# Building a nanobody interface on a YciI family protein: a walk through the mutations

The target is a YciI family protein from Weeksellaceae, and the binder is a nanobody. The site poses a mixed chemical problem. One side is a charged helix carrying Lys59, Glu63, Arg64 and Glu68, with Ile66 among them. Next to it lie Thr72, Ile73 and His74, then a loop through Gly75 and Val77, then a strand running from Cys80 to Phe83. A binder has to cover greasy patches, respect the charges and use the exposed backbone, all at once.

Everything said here about structure or binding is computed; none of it has been measured.

Target sequence: MKYFIVNYTHPDEEGWKKFLQPHIDFLVDCVSKGYIYSSGPIMDSNVRSAMIIFSVESKAEAERLISEDPYTIHGQVGSCTIFEWTPLFGIMSNGTNEIPQELIS

Starting nanobody: QVQLQESGGGLVQAGGSLRLSCAAAGRQNSEYLQGWFRQAPGKEREFVGTMLWSRGKIYYADSVKGRFIISRDNAKNTVYLQMNSLKPEDTAVYYCAAFDPAESGHEFRFYWGQGTQVTVSS

Predicted complex (target, then binder):
């Protein structure tokens, strides 16, 4: 199981509003299937933005899910970044609260 | 870099047909999302239809369902929009789009063609 942090923007505020409910339905479906570690809006951004942390087997699966997002399907994504992430520490973390030796070698 | 070029626009009478083409270059994976959008004068760009090739799913705007068909020719790296039963309200600049990774490999974005004018006379 791997984690992928996705950050994306919605430069068209009207488009963002129009597809918000289909996007919520997509997120609820992903949650029910165990594909989402956490998701929410980025509150202090100049452009309306969101973060989704996918919990999936591969980067290709995360990319597929992003492409299935109604915002993507309807051309409402301005920019989108995807990085693999490893939760090590924190309240929401499934990590060990330790640094693995391979990260410091 | 992904580069997209539309062709096939023109003037057609209501009820007629046109076929738009979008030639693509520089795509890392032809299975990523591609599609068509349009913009009429004084209006915002509107979703027409997209295809997620990896899943074989095609999505259409309600206003074009049953009249427009998206397809592709992989040998030519070309996506088509067959527009049938055209109406004056279909008049717009039509844009080809692709949702593809940028050079860094950590970014995805929409790439857009230059657009092709479709004019449907009554």
């Amino acid at each position: 199981m791997k984690y992928f942090i996705v950050n994306y923007t919605h430069p068209d505020e009207e488009g963002w509003k129009k597809f918000l409910q289909p996007h919520i339905d997509f997120l609820v479906d992903c949650v029910s299937k165990g594909y989402i570690y956490s998701s929410g809006p980025i509150m202090d951004s100049n452009v309306r933005s969101a973060m989704i942390i996918f919990s999936v087997e591969s980067k290709a699966e995360a990319e597929r899910l992003i492409s299935e997002d109604p915002y993507t399907i309807h051309g409402q994504v301005g920019s989108c970044t995807i990085f693999e992430w490893t939760p090590l520490f924190g309240i929401m973390s499934n990590g060990t609260n330790e640094i693995p030796q391979e990260l410091i070698s | 870099q992904v580069q997209l070029q539309e062709s096939g626009g023109g003037l057609v009478q209501a009820g007629g047909s046109l076929r738009l083409s979008c030639a693509a270059a520089g795509r890392q994976n032809s299975e990523y999302l591609q599609g068509w959008f349009r913009q009429a004068p004084g209006k915002e760009r509107e979703f027409v239809g997209t295809m997620l090739w990896s899943r074989g799913k095609i999505y259409y705007a309600d206003s074009v369902k049953g009249r427009f068909i998206i397809s592709r020719d992989n040998a030519k790296n070309t996506v088509y929009l067959q527009m049938n039963s055209l109406k004056p309200e279909d008049t717009a600049v039509y844009y080809c789009a692709a949702f593809d990774p940028a050079e860094s490999g950590h970014e995805f974005r929409f790439y857009w063609g230059q657009g092709t004018q479709v004019t449907v006379s009554s």

Residues are numbered sequentially along each chain, not by an antibody scheme. In the starting model, the nanobody's CDR3 supplies Phe99, Phe108 and Phe110 as nonpolar contacts, while CDR2 supplies Arg55, which pairs with target Glu68. Each variant below is built on the running best at that point, which at first is the starting design.

## 1. F110Y

This CDR3 mutation swaps one aromatic side chain for another that carries a hydroxyl. It is predicted to be tolerated, with no real change, so the starting design remains the running best. Phe110 lies against target Thr72, Gly75 and Val77. Tyr110 keeps all three contacts and adds side-chain hydrogen bonds to the backbone of Thr72 and Gly75. Elsewhere, binder Arg55 loses its contact with target Arg64. The added polar contacts probably bring little net benefit in this context.

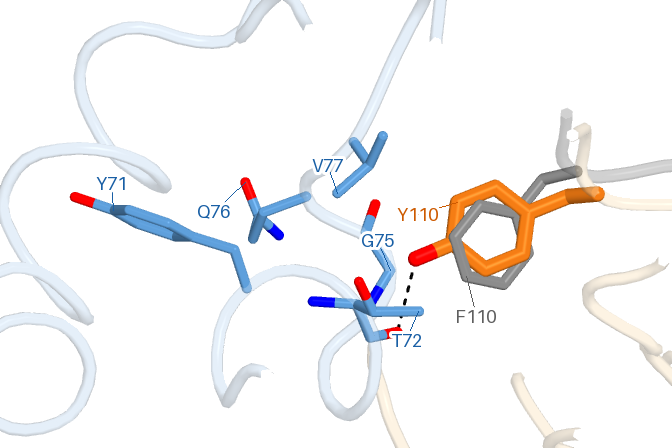
Close-up of F110Y, with the old side chain in gray, the new one in orange and target residues Tyr71, Thr72, Gly75, Gln76 and Val77 in blue. Throughout, dashed lines are the polar contacts of just the one model drawn; a bond that most other predictions lack is treated as absent in the text.

## 2. F108L

Also in CDR3, this mutation replaces an aromatic ring with a smaller, branched nonpolar chain. The variant outperforms the starting design in silico and becomes the running best. Position 108 itself hardly changes on paper: Leu108, like Phe108, touches target Glu63, Cys80 and Ile82 and keeps the backbone-to-backbone hydrogen bond with Cys80. The differences are nearby, where the binder's Tyr32 now contacts Glu63 and hydrogen-bonds to it, and Leu33 reaches Ile73. A less bulky residue may suit this nonpolar spot better, although the contacts alone do not prove it.

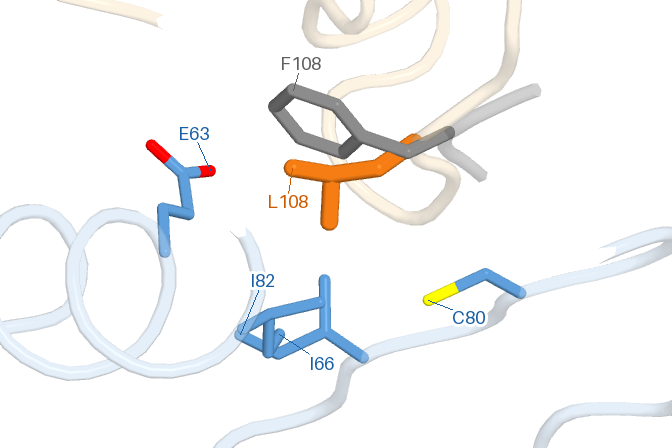
Close-up of F108L, with target residues Glu63, Ile66, Cys80 and Ile82.

## 3. F110V

Here position 110 goes from aromatic to small and aliphatic. The result is a large predicted loss, and the F108L design stays the running best. Phe110 was resting on target Thr72 and Gly75; Val110 holds no steady contact with the target at all. The disturbance spreads to binder Phe99, which loses Val77 and Cys80 while picking up Ser67, and Tyr32 gives up its hydrogen bond to Glu63. Valine is probably too small to cover the surface that the ring covered.

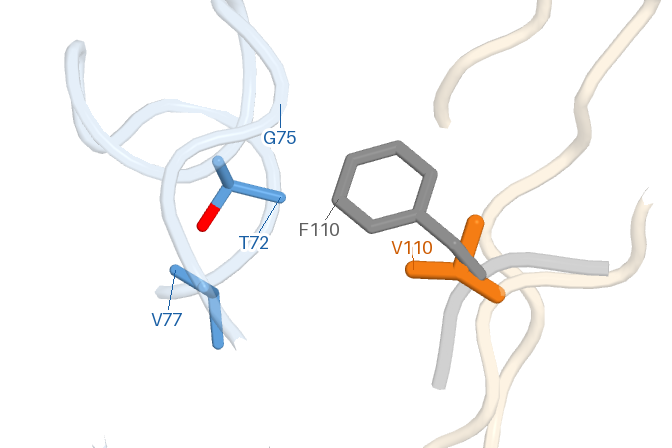
Close-up of F110V, with target residues Thr72, Gly75 and Val77.

## 4. A102G + F110D

Two CDR3 mutations come together here, one trimming a methyl group and the other putting a negative charge at position 110. Their combined predicted effect is strongly negative, and the running best is unchanged. Residue 102 has no steady target contact before or after. Asp110 retains only a faint touch on Thr72, and the whole nanobody settles differently, with Tyr32 leaving Glu63 and Glu31 coming close to that same negatively charged residue. A small charged side chain is a poor substitute for a ring on a largely nonpolar patch, which may explain much of the loss, though the pair is not separated here.

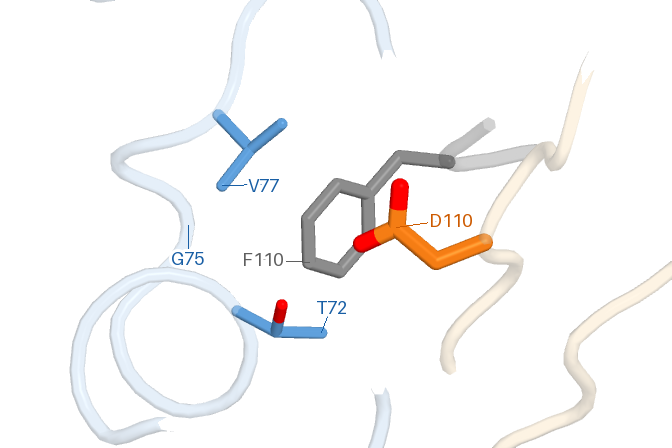
Close-up of F110D, with target residues Thr72, Gly75 and Val77.

## 5. S54N

This CDR2 mutation exchanges one small polar residue for a slightly larger one. In silico it performs about as well as the running best, which therefore stays in place. Ser54 sits against target Arg64, whereas Asn54 makes no steady contact. Losing that touch without a visible penalty suggests that it contributes little to the predicted binding.

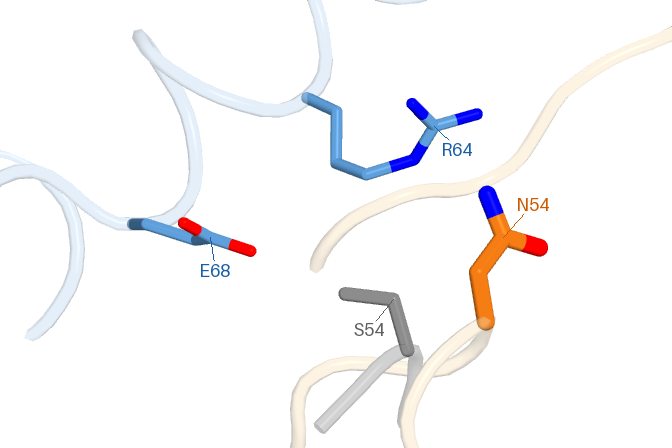
Close-up of S54N, with target residues Arg64 and Glu68.

## 6. F99I

At position 99 in CDR3, an aromatic ring becomes a branched aliphatic chain. The mutation is predicted to be highly damaging, so nothing is carried forward. Phe99 spans target Ile66, Thr72, Val77 and Cys80; Ile99 keeps only Thr72. Leu108 and Phe110 shift to touch Ile66 and Val77 respectively, but Phe110 loses Gly75 in the process. Isoleucine is just as nonpolar in character, so the likelier shortfall is the size and flat shape of the ring.

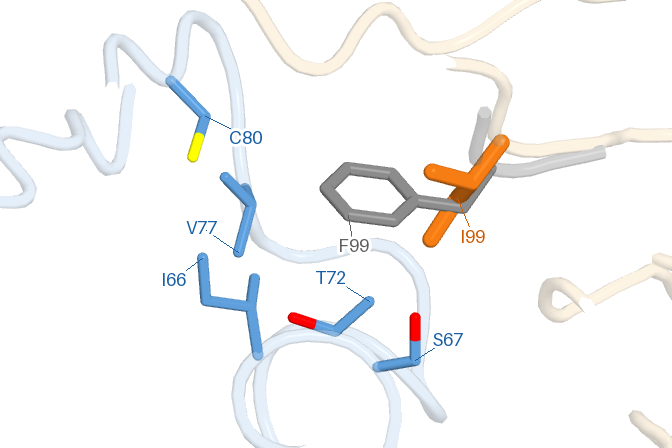
Close-up of F99I, with target residues Ile66, Ser67, Thr72, Val77 and Cys80.

## 7. L52F + F110G

One mutation enlarges a CDR2 residue, and the other strips position 110 of its side chain. Together they bring a large predicted loss, leaving the running best as it was. Before the change, Leu52 contacts target Ser67 and Glu68, and Phe110 covers Thr72 and Gly75. Afterwards the model does not place the nanobody reliably, so no new contacts can be read. Glycine offers nothing to replace the ring's nonpolar surface, a plausible contributor, but the share due to L52F remains unknown.

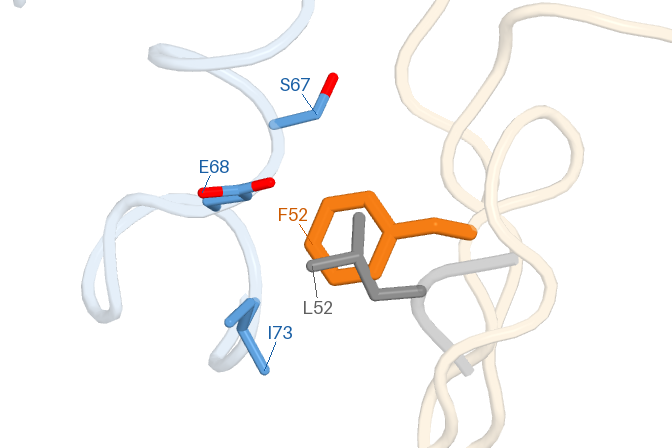
Close-up of L52F, with target residues Ser67, Glu68 and Ile73.

## 8. S54L + F110Q

This variant makes CDR2 position 54 greasy and CDR3 position 110 polar. It underperforms the running best by a wide margin in silico and is dropped. The contacts at stake are Ser54 on target Arg64 and Phe110 on Thr72 and Gly75. Once again the predicted placement is too uncertain to say what replaces them. Glutamine lacks the aromatic surface of phenylalanine, which may matter here, but the two mutations cannot be told apart.

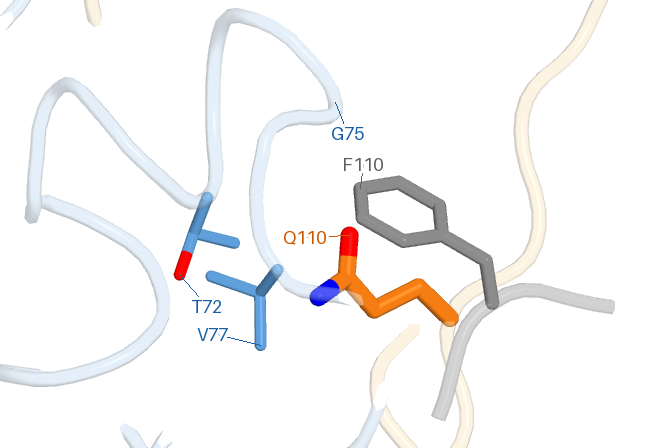
Close-up of F110Q, with target residues Thr72, Gly75 and Val77.

## 9. Y32G + Y59I

Two tyrosines are replaced, one in CDR1 by glycine and one in CDR2 by isoleucine. The predicted effect is neutral, and the running best stands. Tyr32 had both touched and hydrogen-bonded to target Glu63; Gly32 has only a marginal touch on Ser67. Ile59 still covers Ile73, as Tyr59 did. Thr50 loses its hydrogen bond to the backbone of Ile73, yet binder Asn29 now hydrogen-bonds to Glu63, and Glu31 contacts Ala60 and makes a backbone hydrogen bond to Ser67. These new CDR1 contacts may offset what is lost.

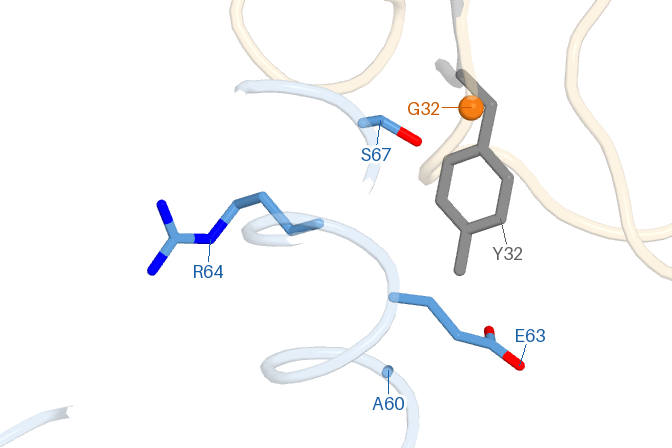
Close-up of Y32G, with target residues Ala60, Glu63, Arg64 and Ser67.

## 10. R55N + F110Q

The first mutation removes a positive charge from CDR2, and the second makes position 110 polar. A severe loss is predicted, and the running best does not move. Arg55 had a salt bridge with target Glu68, while Asn55 has no steady contact. Gln110 only grazes Thr72 and Val77. The nanobody also shifts: Tyr32 leaves Glu63, and Leu33 trades Thr72 for Glu63 and Arg64. Loss of a charge pair and loss of a ring are both reasonable suspects, with no way to divide the blame.

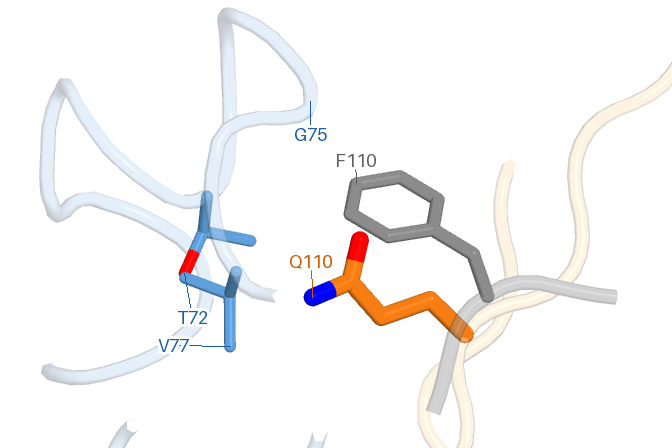
Close-up of F110Q, with target residues Thr72, Gly75 and Val77.

## 11. L33T + R55N

This time the loss of the arginine is paired with a CDR1 change from leucine to the more polar threonine. The pair is predicted to be very damaging, so the running best holds. Leu33 had lain on target Thr72 and Ile73, but Thr33 manages only a slight touch on Ser67. Asn55 again lacks the salt bridge to Glu68, and Tyr32 loses Glu63. The variant gives up nonpolar cover and a charge pair together, and either could be behind the result.

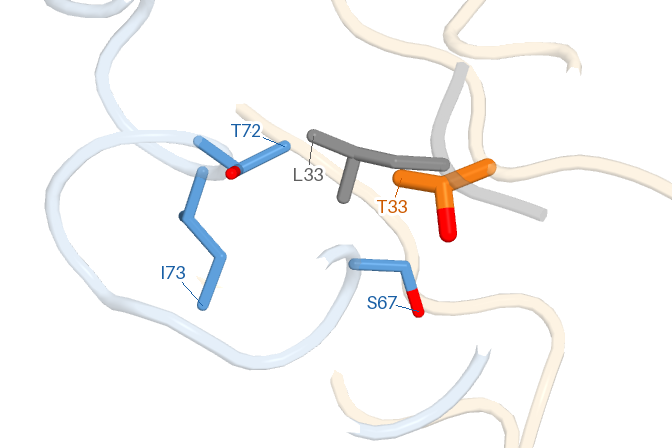
Close-up of L33T, with target residues Ser67, Thr72 and Ile73.

## 12. P101T + F110Y

Both mutations are in CDR3: a proline becomes a threonine, and the tyrosine seen earlier at 110 returns, now alongside Leu108. This variant brings a predicted gain and becomes the running best. Pro101 had only grazed target Glu63, while Thr101 hydrogen-bonds to it. Tyr110 holds Thr72 and Gly75, regains Val77 and hydrogen-bonds to the backbone of Thr72 and Gly75. Polar groups gained without giving up the ring may account for the improvement. F110Y alone was neutral on the starting design, but P101T has not been tested alone, so the credit stays shared.

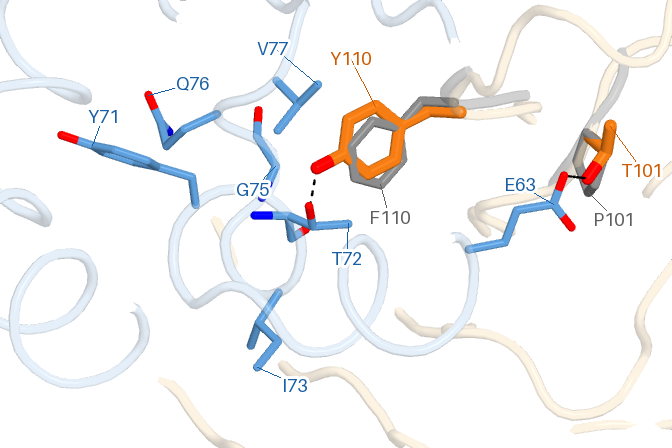
Close-up of F110Y and P101T, with target residues Glu63, Tyr71, Thr72, Ile73, Gly75, Gln76 and Val77.

## 13. L52G

The CDR2 leucine at position 52 is cut back to glycine. The predicted effect is negative, and the running best is kept. Leu52 touches target Ser67 and Glu68; Gly52 touches neither, and neighboring Arg55 no longer packs against Glu68. With no side chain, glycine probably leaves this part of the helix uncovered.

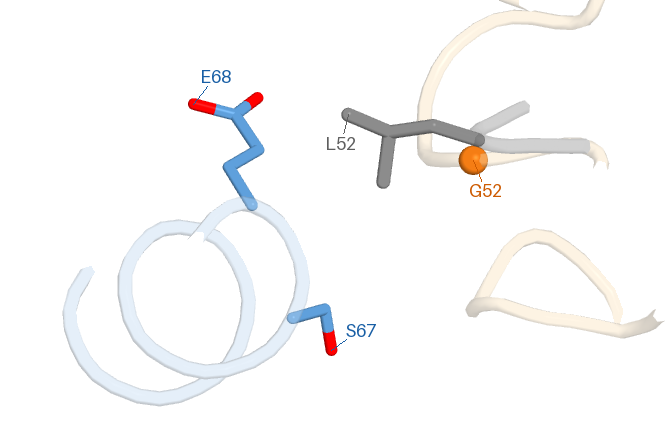
Close-up of L52G, with target residues Ser67 and Glu68.

## 14. L33F + T50I

CDR1 gains a larger aromatic residue while CDR2 exchanges a polar side chain for a greasy one. Taken together, the mutations underperform the running best in silico. Phe33 keeps target Thr72 but loses Ile73. Ile50 does touch Ile73, though without the hydrogen bond that Thr50 made to its backbone. That lost polar contact may be part of the cost, but the variant does not show which mutation hurts more.

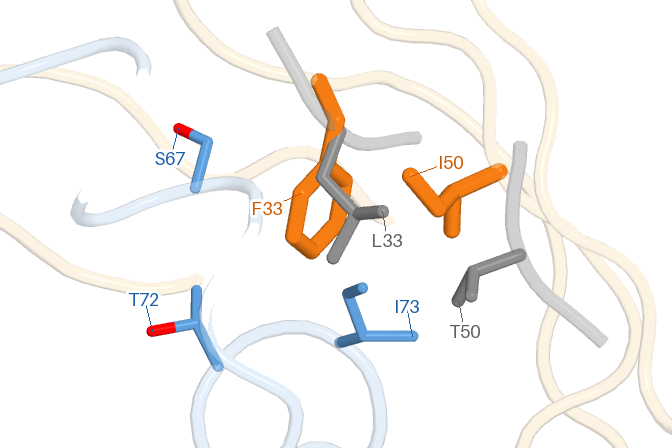
Close-up of L33F and T50I, with target residues Ser67, Thr72 and Ile73.

## 15. L108F

This mutation puts the original phenylalanine back at position 108, now beside Thr101 and Tyr110. A loss is predicted, and Leu108 stays in the running best. Phe108 keeps every contact of Leu108 and even adds target Ile66. However, Arg55 loses its salt bridge with Glu68, and Thr101 loses its hydrogen bond to Glu63. The bulkier ring may be accommodated at its neighbors' expense.

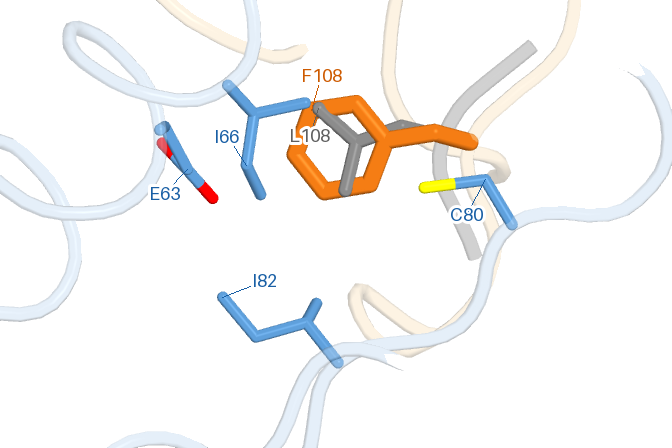
Close-up of L108F, with target residues Glu63, Ile66, Cys80 and Ile82.

## 16. I58L

The last mutation swaps two nonpolar residues of equal size in CDR2. It makes no appreciable difference to the prediction, and the running best remains. Neither Ile58 nor Leu58 has a steady contact with the target, which fits the flat result.

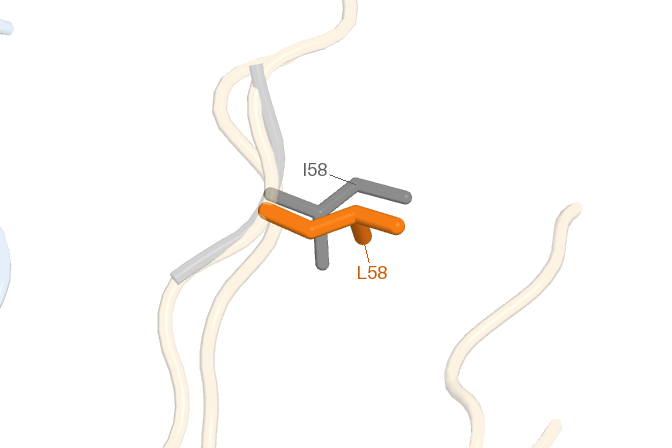
Close-up of I58L, where no target residue is close enough to be drawn.

## The final design and what this target wants

The overall best is the variant from round 12, which carries F108L, P101T and F110Y and is predicted to be far better than the starting design.

Final nanobody: QVQLQESGGGLVQAGGSLRLSCAAAGRQNSEYLQGWFRQAPGKEREFVGTMLWSRGKIYYADSVKGRFIISRDNAKNTVYLQMNSLKPEDTAVYYCAAFDTAESGHELRYYWGQGTQVTVSS

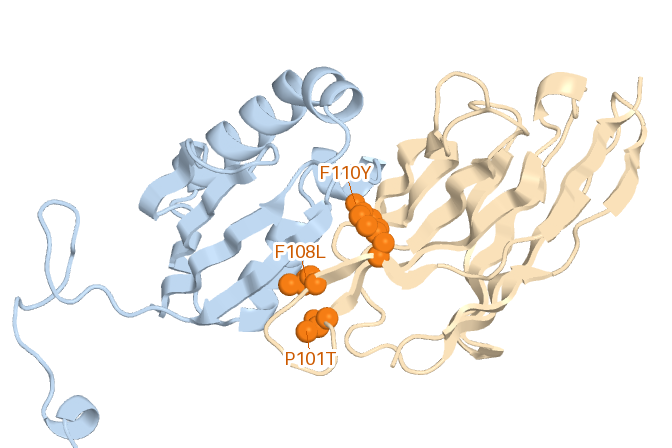
The whole final complex, with the target in pale blue, the binder in pale orange and the side chains that differ from the start as orange spheres.

The predictions favor a CDR3 that does most of the nonpolar work. Position 110 wants an aromatic ring over Thr72, Gly75 and Val77. Valine alone is very costly there, and every variant with aspartate, glycine or glutamine also falls far behind, though each carries a second mutation. Tyrosine is at least as good as phenylalanine. Position 99 also favors phenylalanine over isoleucine. Position 108 is different: leucine beats phenylalanine in both contexts tried, so more bulk is not always better.

Around that core, the predictions favor leucine at 52, on Ser67 and Glu68. They lean toward leucine at 33 and threonine at 50, near Thr72 and Ile73, and toward arginine at 55, facing Glu68, but those three were changed only in combination. Threonine at 101, which reaches Glu63, belongs to a winning pair and is promising rather than proven.

Positions 54 and 58 tolerate the conservative swaps tried, and the tyrosines at 32 and 59 can be replaced together without a predicted penalty. Gly105 and His106, which hydrogen-bond to Lys59 and Ile82, were never varied, so their importance is open. Above all, the predictions advise against shrinking the rings at 99 and 110, or trading the one at 110 for a polar or charged side chain.